Q: What is the target, and where does the binder sit?

A: It is an RNA 2',3'-cyclic phosphodiesterase from Bacillota. A 70-residue minibinder lies against several of its strands and the surrounding loops. All structures and effects on binding here are computed estimates, untested by experiment.

Q: The target sequence is: MRLFFALGFSPATRQAIAQVQQRLRRAAPTARCPAEGNLHLTLAFLGEVPPARLEDATAALEALSPRRLALRLSQIGQFPQEGGLWWLGPEPCPELSALREELIFQLERRGLWYQPGEFRPHVTLARKVSFPGEAPGVEALLPQPLAAPCGRVSLVRSQLTAAGAHYEEVAGKNPPV

The starting binder is: MELIRAYDLFLPYGESYLAEYYRDPGTGRSRLYVYDPDGWLDYSVPDIDEDDLDDYAARHSDSYQEIYRR

This is the structural model for those sequences.
């Protein structure tokens, strides 16, 4: 199974992010936007996990301290070397950093592989972004920062199909009540 | 076409791509297909030698994992 850990968003937050995607796509009509229902913030990518290791991945999830996060999505950036990827990012959030660090600890103590590298929290807006003219300014795409209350951590199965990525939550942990 | 080899290509900043290498048993022609994390075909490479795939994966990622070999 191809698995990753993610924070999801409420339908209202996903809709607000989709408005940013819409503005971006109006300026870059050939851009490929992730589906609104698939919008997420990746916490860790595990790659291909054998069925025998699925219970270790779910145990790592269950061991996390529940957290309520109040992300402020105010940054727009790009990863040019990754096919014209444009993203929406949170302001620095100590609770998000702590969640990522706790997740990595729980994965490592169980001997689970995860994608190495610096944690750069972001929500992918679009790929293959190319502008006929100059790129729009941040204020044109994001007139004001988005409040993004979240805290449900999901273990998600990714299946790539001809119709796009199909995401299935195989386990989840809610934030505190 | 038959799937011969597959890779996870890990790019910086948490993006993961899927590379699938196929060969046509009837013609001997091959093609590598690379899919983005949303499942869109990003690009393909015709007739890359199977022996060059590890070098190709290394040049097009920060790290990679072979996930299937026929």

The first trial changes binder leucine 11 to asparagine, aspartate 36 to valine and aspartate 42 to asparagine. The originals touch target Glu82 and Gln115, Arg127, and Lys128, respectively. Might binding suffer?

A: Yes, much poorer binding is expected, with no reliable placement. Losing the Lys128 salt bridge may contribute.

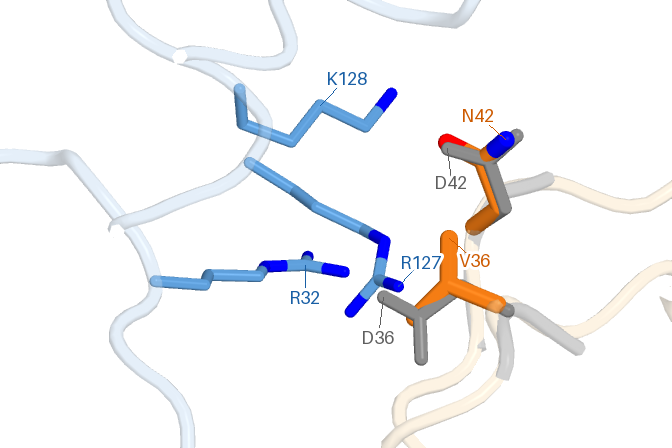
Binder aspartate 42 to asparagine and aspartate 36 to valine, overlaid on the starting pose, with old side chains gray, new ones orange, and target Arg32, Arg127 and Lys128 blue. The close-ups each come from a single predicted structure, whose polar contacts are dashed; the text counts only contacts that most of the models share.

Q: Binder Asp38 touches target Pro34, Arg127 and Ala165, while Leu41's backbone bonds to target Arg32. Is aspartate 38 to serine with leucine 41 to methionine worth pursuing?

A: No, predicted binding is worse and the pose uncertain. Serine cannot keep the Arg127 salt bridge, a plausible cost.

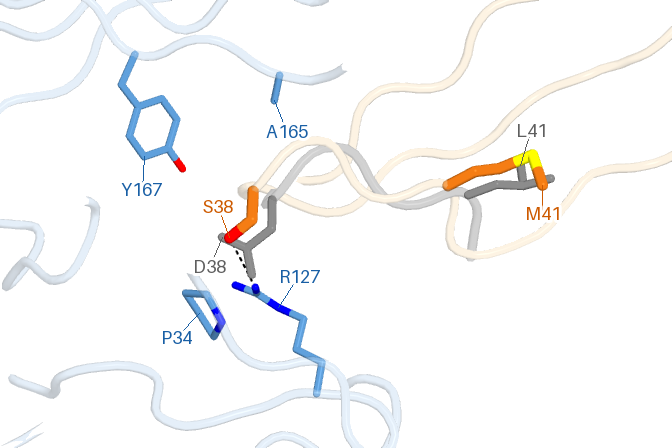
Aspartate 38 to serine and leucine 41 to methionine, near target Pro34 and Arg127.

Q: Binder Asp8 salt-bridges target Arg2, and Ser63 grazes target Pro116. Would aspartate 8 to asparagine with serine 63 to phenylalanine make binding worse or better?

A: Better, by prediction, so this becomes the current lead. Binder Asn8 only skims the target, but Phe63 rests on target Trp113 and Gln65 bonds to target Glu48's backbone. These gains may outweigh the lost bridge.

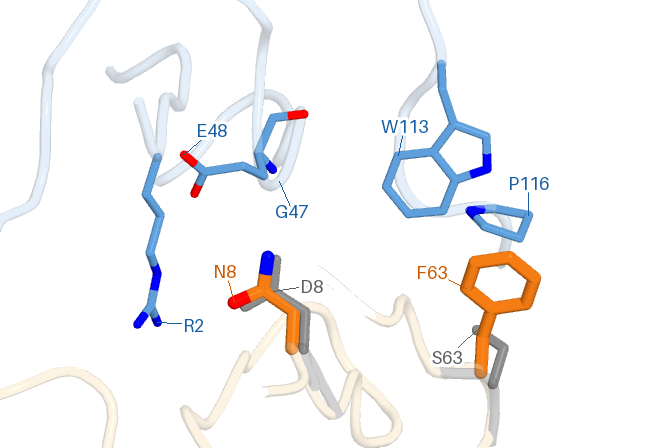
Aspartate 8 to asparagine and serine 63 to phenylalanine, near target Arg2 and Trp113.

Q: Binder Phe10 touches target Gly47, Trp113 and Gln115; Leu11 meets target Glu82 and Gln115; Leu18 meets target Leu160. Could phenylalanine 10 to threonine, leucine 11 to lysine and leucine 18 to tryptophan tighten the hold?

A: Yes, a far tighter hold is predicted, and all three carry forward. Thr10 and Lys11 touch less, but Trp18 spreads across target Arg2, Ser158, Gln159, Leu160 and Ala165. Its broad ring plausibly helps, though its effect is not isolated.

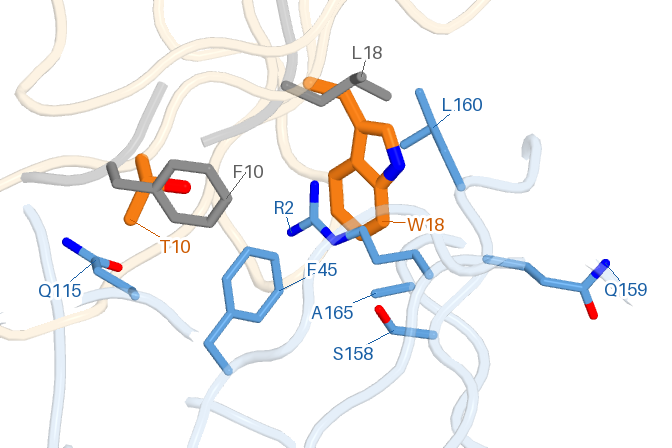
Leucine 18 to tryptophan and phenylalanine 10 to threonine, near target Gln115 and Leu160.

Q: Binder Pro37 and Asp38 touch target Arg127, and Phe63 touches target Trp113. Do proline 37 to histidine, aspartate 38 to methionine and phenylalanine 63 to tyrosine beat the current lead?

A: No, modelled binding is far poorer. His37's backbone bonds to target Tyr167, and Tyr63 adds target Pro116. Met38 lies against Arg127 without pairing its charge, which may matter more.

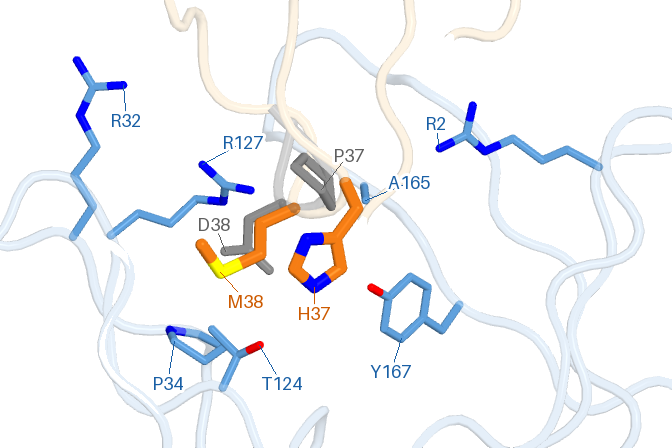
Aspartate 38 to methionine and proline 37 to histidine, near target Arg127 and Tyr167.

Q: Binder Asp36, Leu41 and Ile67 meet target Arg127, Arg32 and Glu48, respectively. Might aspartate 36 to histidine, leucine 41 to glutamate and isoleucine 67 to leucine weaken binding?

A: Yes, much weaker binding is expected. Without a dependable pose, the cause stays unclear.

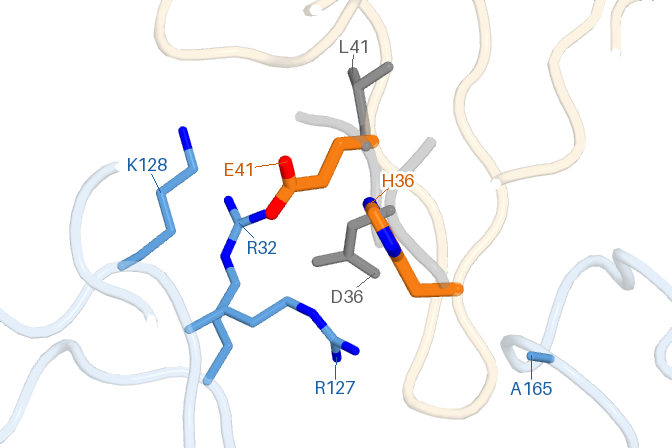
Aspartate 36 to histidine and leucine 41 to glutamate, overlaid near target Arg32 and Arg127.

Q: Binder Tyr13 rests on target Phe79 and Arg120, while Gly39 brushes target Leu160, Gly164 and Ala165. Is tyrosine 13 to arginine with glycine 39 to alanine worth pursuing?

A: No, it should bind far worse, and its placement is unsettled. Arginine might repel Arg120, or alanine might strain the binder's loop.

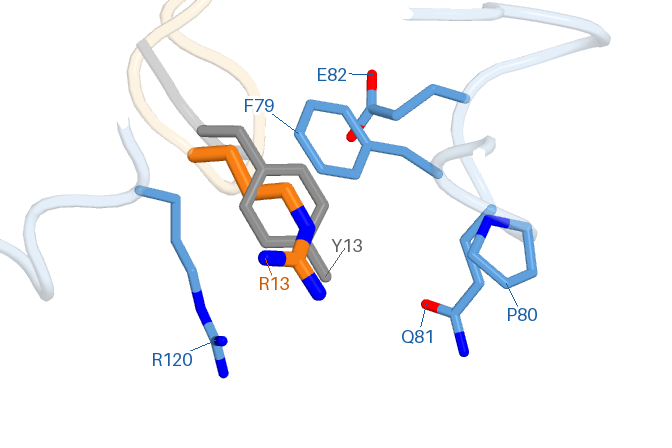
Tyrosine 13 to arginine, near target Phe79 and Arg120.

Q: Beside that tyrosine, binder Pro12 grazes target Gln81 and Glu82. Would proline 12 to alanine with tyrosine 13 to phenylalanine hurt or help?

A: Neither, by prediction, so the current lead stays. Phe13 keeps target Phe79 and Arg120, suggesting the hydroxyl is dispensable.

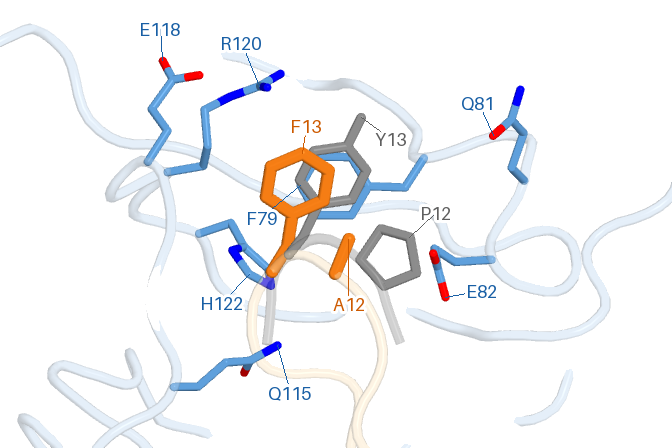
Tyrosine 13 to phenylalanine and proline 12 to alanine, near target Phe79 and Glu82.

Q: Binder Tyr17's backbone bonds to target Arg2. Could tyrosine 17 to glutamate tighten the hold, with tyrosine 13 to leucine by target Phe79 and aspartate 38 to leucine by target Arg127?

A: No, a looser hold is predicted. All three keep those neighbours, but Leu38 cannot form the salt bridge, a possible cause.

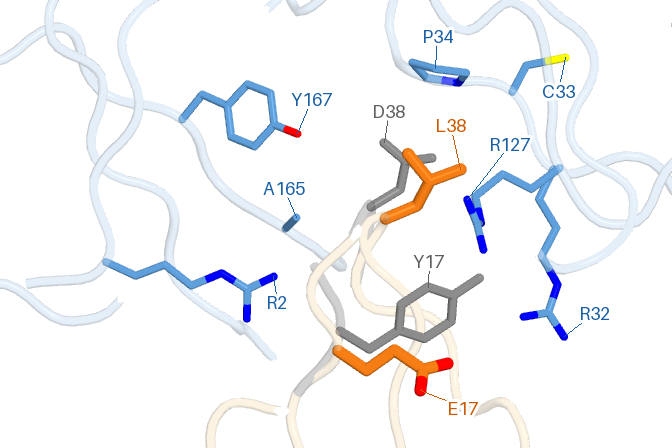
Aspartate 38 to leucine and tyrosine 17 to glutamate, near target Arg2 and Arg127.

Q: Binder Thr10 touches target Gln115, and Leu41 bonds to target Arg32. Does threonine 10 to tyrosine with leucine 41 to tryptophan outdo the current lead?

A: No, it is a poorer binder as modelled. Tyr10 reaches target Phe45, Gly47, Glu48 and Trp113, and Trp41 keeps the backbone bond, so these contacts don't explain the decline.

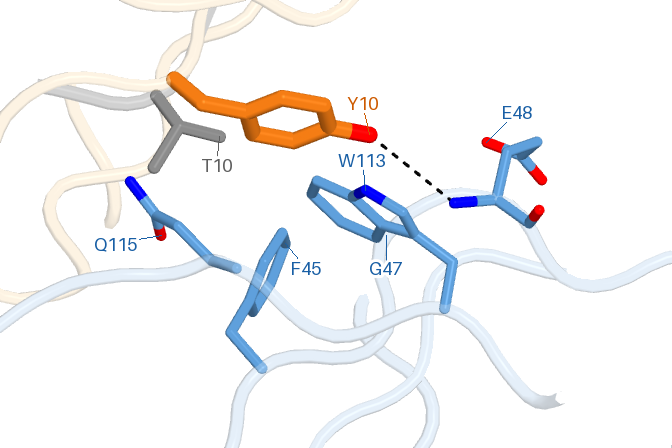
Threonine 10 to tyrosine, near target Phe45, Glu48 and Trp113.

Q: With binder Thr10 on target Gln115 and Ile67 on target Glu48, might threonine 10 to leucine and isoleucine 67 to threonine weaken binding?

A: No, this should bind better, and it becomes the current lead. Leu10 settles against target Phe45 and Trp113, Thr67 keeps its contact, and binder Asn8 gains a hydrogen bond to Glu48. Leucine may suit the aromatic patch, and threonine its charged neighbour.

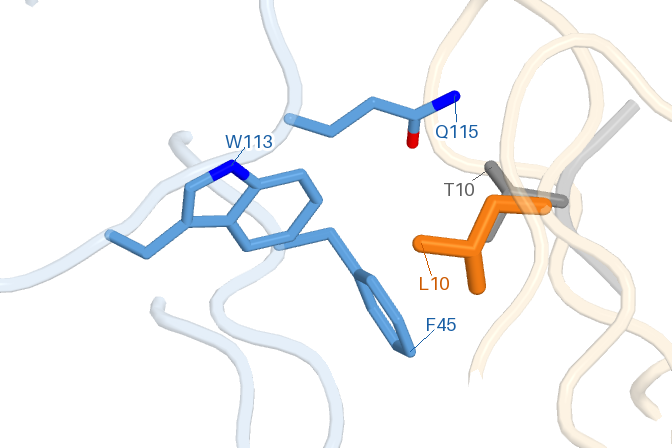
Threonine 10 to leucine, near target Phe45, Trp113 and Gln115.

Q: Binder Gly14 skims target Gln115, and Gly39 skims target Leu160, Gly164 and Ala165. Is glycine 14 to methionine with glycine 39 to tyrosine worth pursuing?

A: No, computed binding is far worse, with no trustworthy pose. These loops may need glycine's small size or flexibility.

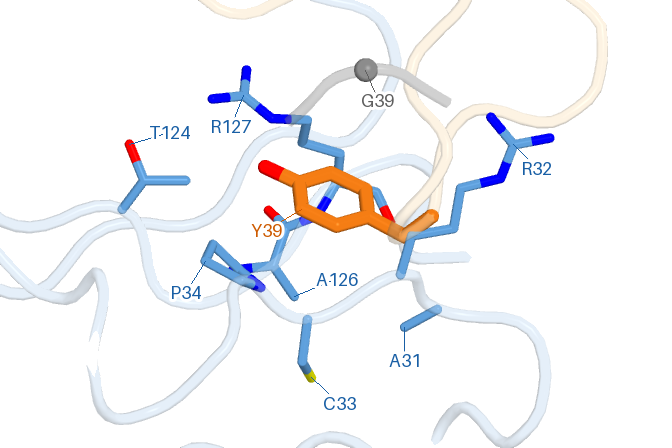
Glycine 39 to tyrosine, overlaid near target Arg32, Pro34 and Arg127.

Q: Binder Phe63 now rests on target Pro116, while Gln65 touches target Gly47 and bonds to Glu48's backbone. Would phenylalanine 63 to leucine with glutamine 65 to lysine be worse or better?

A: Far worse, by prediction. Leu63 finds target Trp113, but Lys65 hardly reaches Glu48. Losing glutamine's hydrogen bond may contribute.

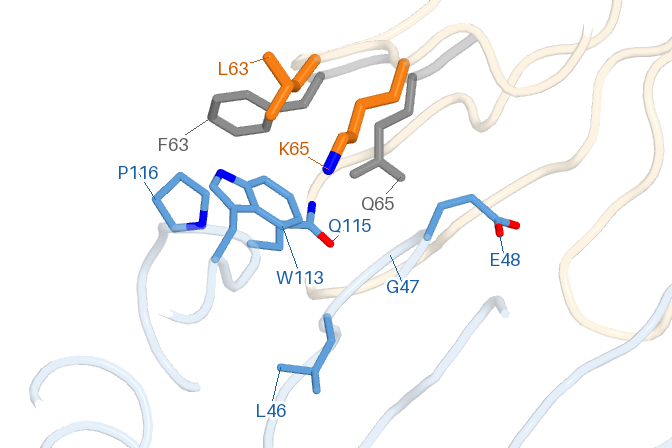
Glutamine 65 to lysine and phenylalanine 63 to leucine, near target Glu48 and Trp113.

Q: Binder Asn8 bonds to target Arg2 and Glu48, and Tyr35 leans on target Leu160. Could asparagine 8 to histidine with tyrosine 35 to proline tighten the hold?

A: No, the predicted hold is much looser, with no clear placement. Proline may disrupt the binder's strand, and histidine may not reproduce asparagine's bonds.

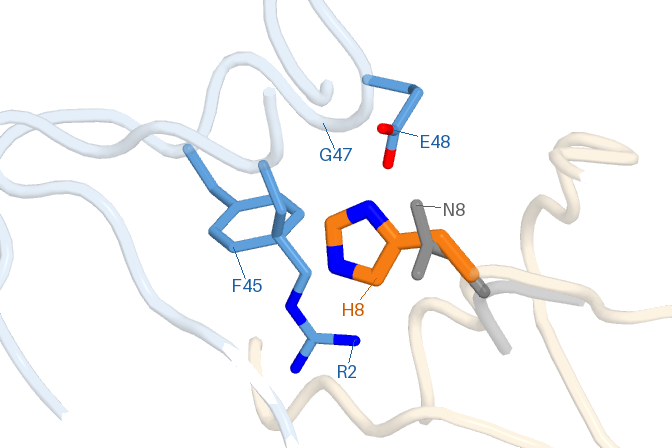
Asparagine 8 to histidine, overlaid near target Arg2 and Glu48.

Q: Take binder tyrosine 35 to arginine and phenylalanine 63 to methionine, where the originals touch target Leu160 and Pro116. Is that better than the current lead?

A: No, they are predicted to be on par, so neither substitution is kept. Arg35 still touches Leu160 and Met63 meets target Trp113, suggesting long side chains can replace these rings.

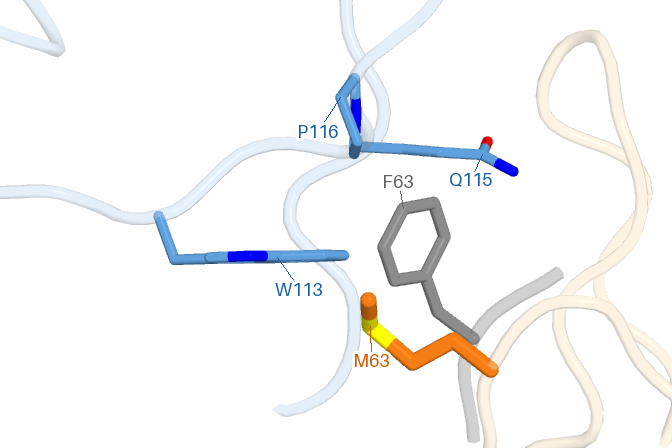
Phenylalanine 63 to methionine, near target Trp113 and Pro116.

Q: Binder Asp38 pairs with target Arg127, and Gly39 lies by target Ala165. Might aspartate 38 to tryptophan with glycine 39 to leucine bind more poorly?

A: Yes, far poorer binding is expected, and no convincing pose emerges. Lost charge and added bulk could both hurt.

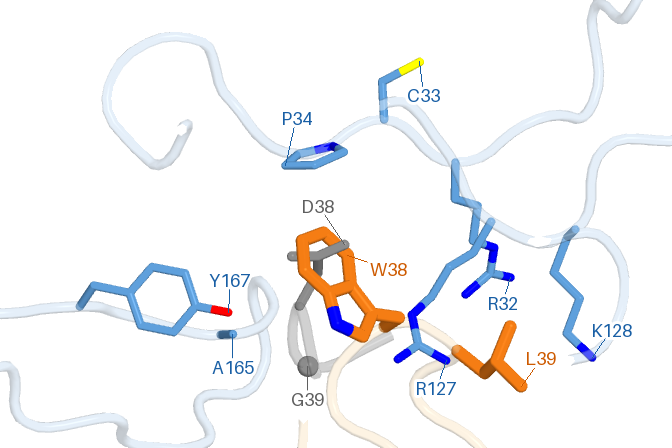
Aspartate 38 to tryptophan and glycine 39 to leucine, near target Arg127 and Ala165.

Q: Binder Tyr17 bonds to target Arg2, and Tyr35 touches target Leu160. Is tyrosine 17 to glutamate with tyrosine 35 to arginine worth pursuing?

A: Not for predicted binding, which is about unchanged, so the current lead stays. Both contacts persist, the first presumably because it uses the backbone.

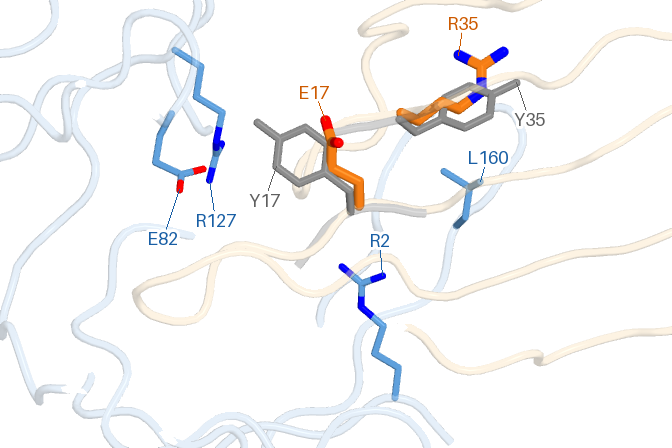
Tyrosine 17 to glutamate and tyrosine 35 to arginine, near target Arg2 and Leu160.

Q: Binder Glu15 touches target Leu85 and salt-bridges Arg127, while Gly39 grazes target Gly164 and Ala165. Would glutamate 15 to aspartate with glycine 39 to serine be worse or better?

A: Much worse, as modelled. The shorter Asp15 keeps the bridge but loses Leu85 and sits near the like-charged target Glu82. Ser39 gains a bond to Ala165's backbone, yet may strain the binder's loop.

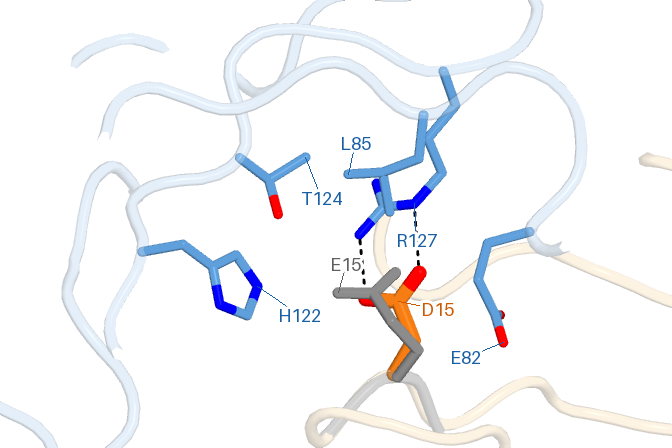
Glutamate 15 to aspartate, near target Glu82, Leu85 and Arg127.

Q: Which design is best overall?

A: The current lead, carrying Asn8, Leu10, Lys11, Trp18, Phe63 and Thr67. It has a confidently modelled interface and is predicted to bind far better than the start. Its sequence is: MELIRAYNLLKPYGESYWAEYYRDPGTGRSRLYVYDPDGWLDYSVPDIDEDDLDDYAARHSDFYQETYRR

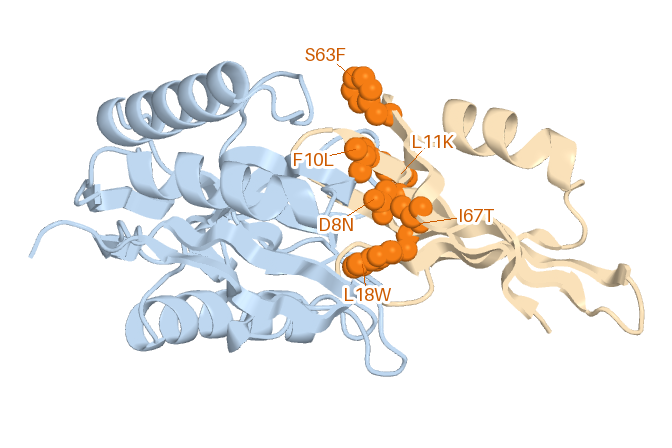
The final complex, with the target pale blue, the binder pale orange, and side chains differing from the start as orange spheres.

Q: What does this target want from a binder?

A: The predictions favor a broad ring at binder position 18 against target Leu160, leucine at 10 against target Phe45 and Trp113, an aromatic at 13 by target Phe79 and Arg120, and a hydrophobic side chain at 63 near target Trp113 and Pro116. They also favor binder Glu15 and Asp38 pairing with target Arg127, Asp42 pairing with target Lys128, and neutral amides at 8 and 65 bonding to target Glu48.

They argue against removing those acids, replacing binder Gly39, or putting lysine at 65 or proline at 35. Because substitutions always come in groups, each preference remains an inference.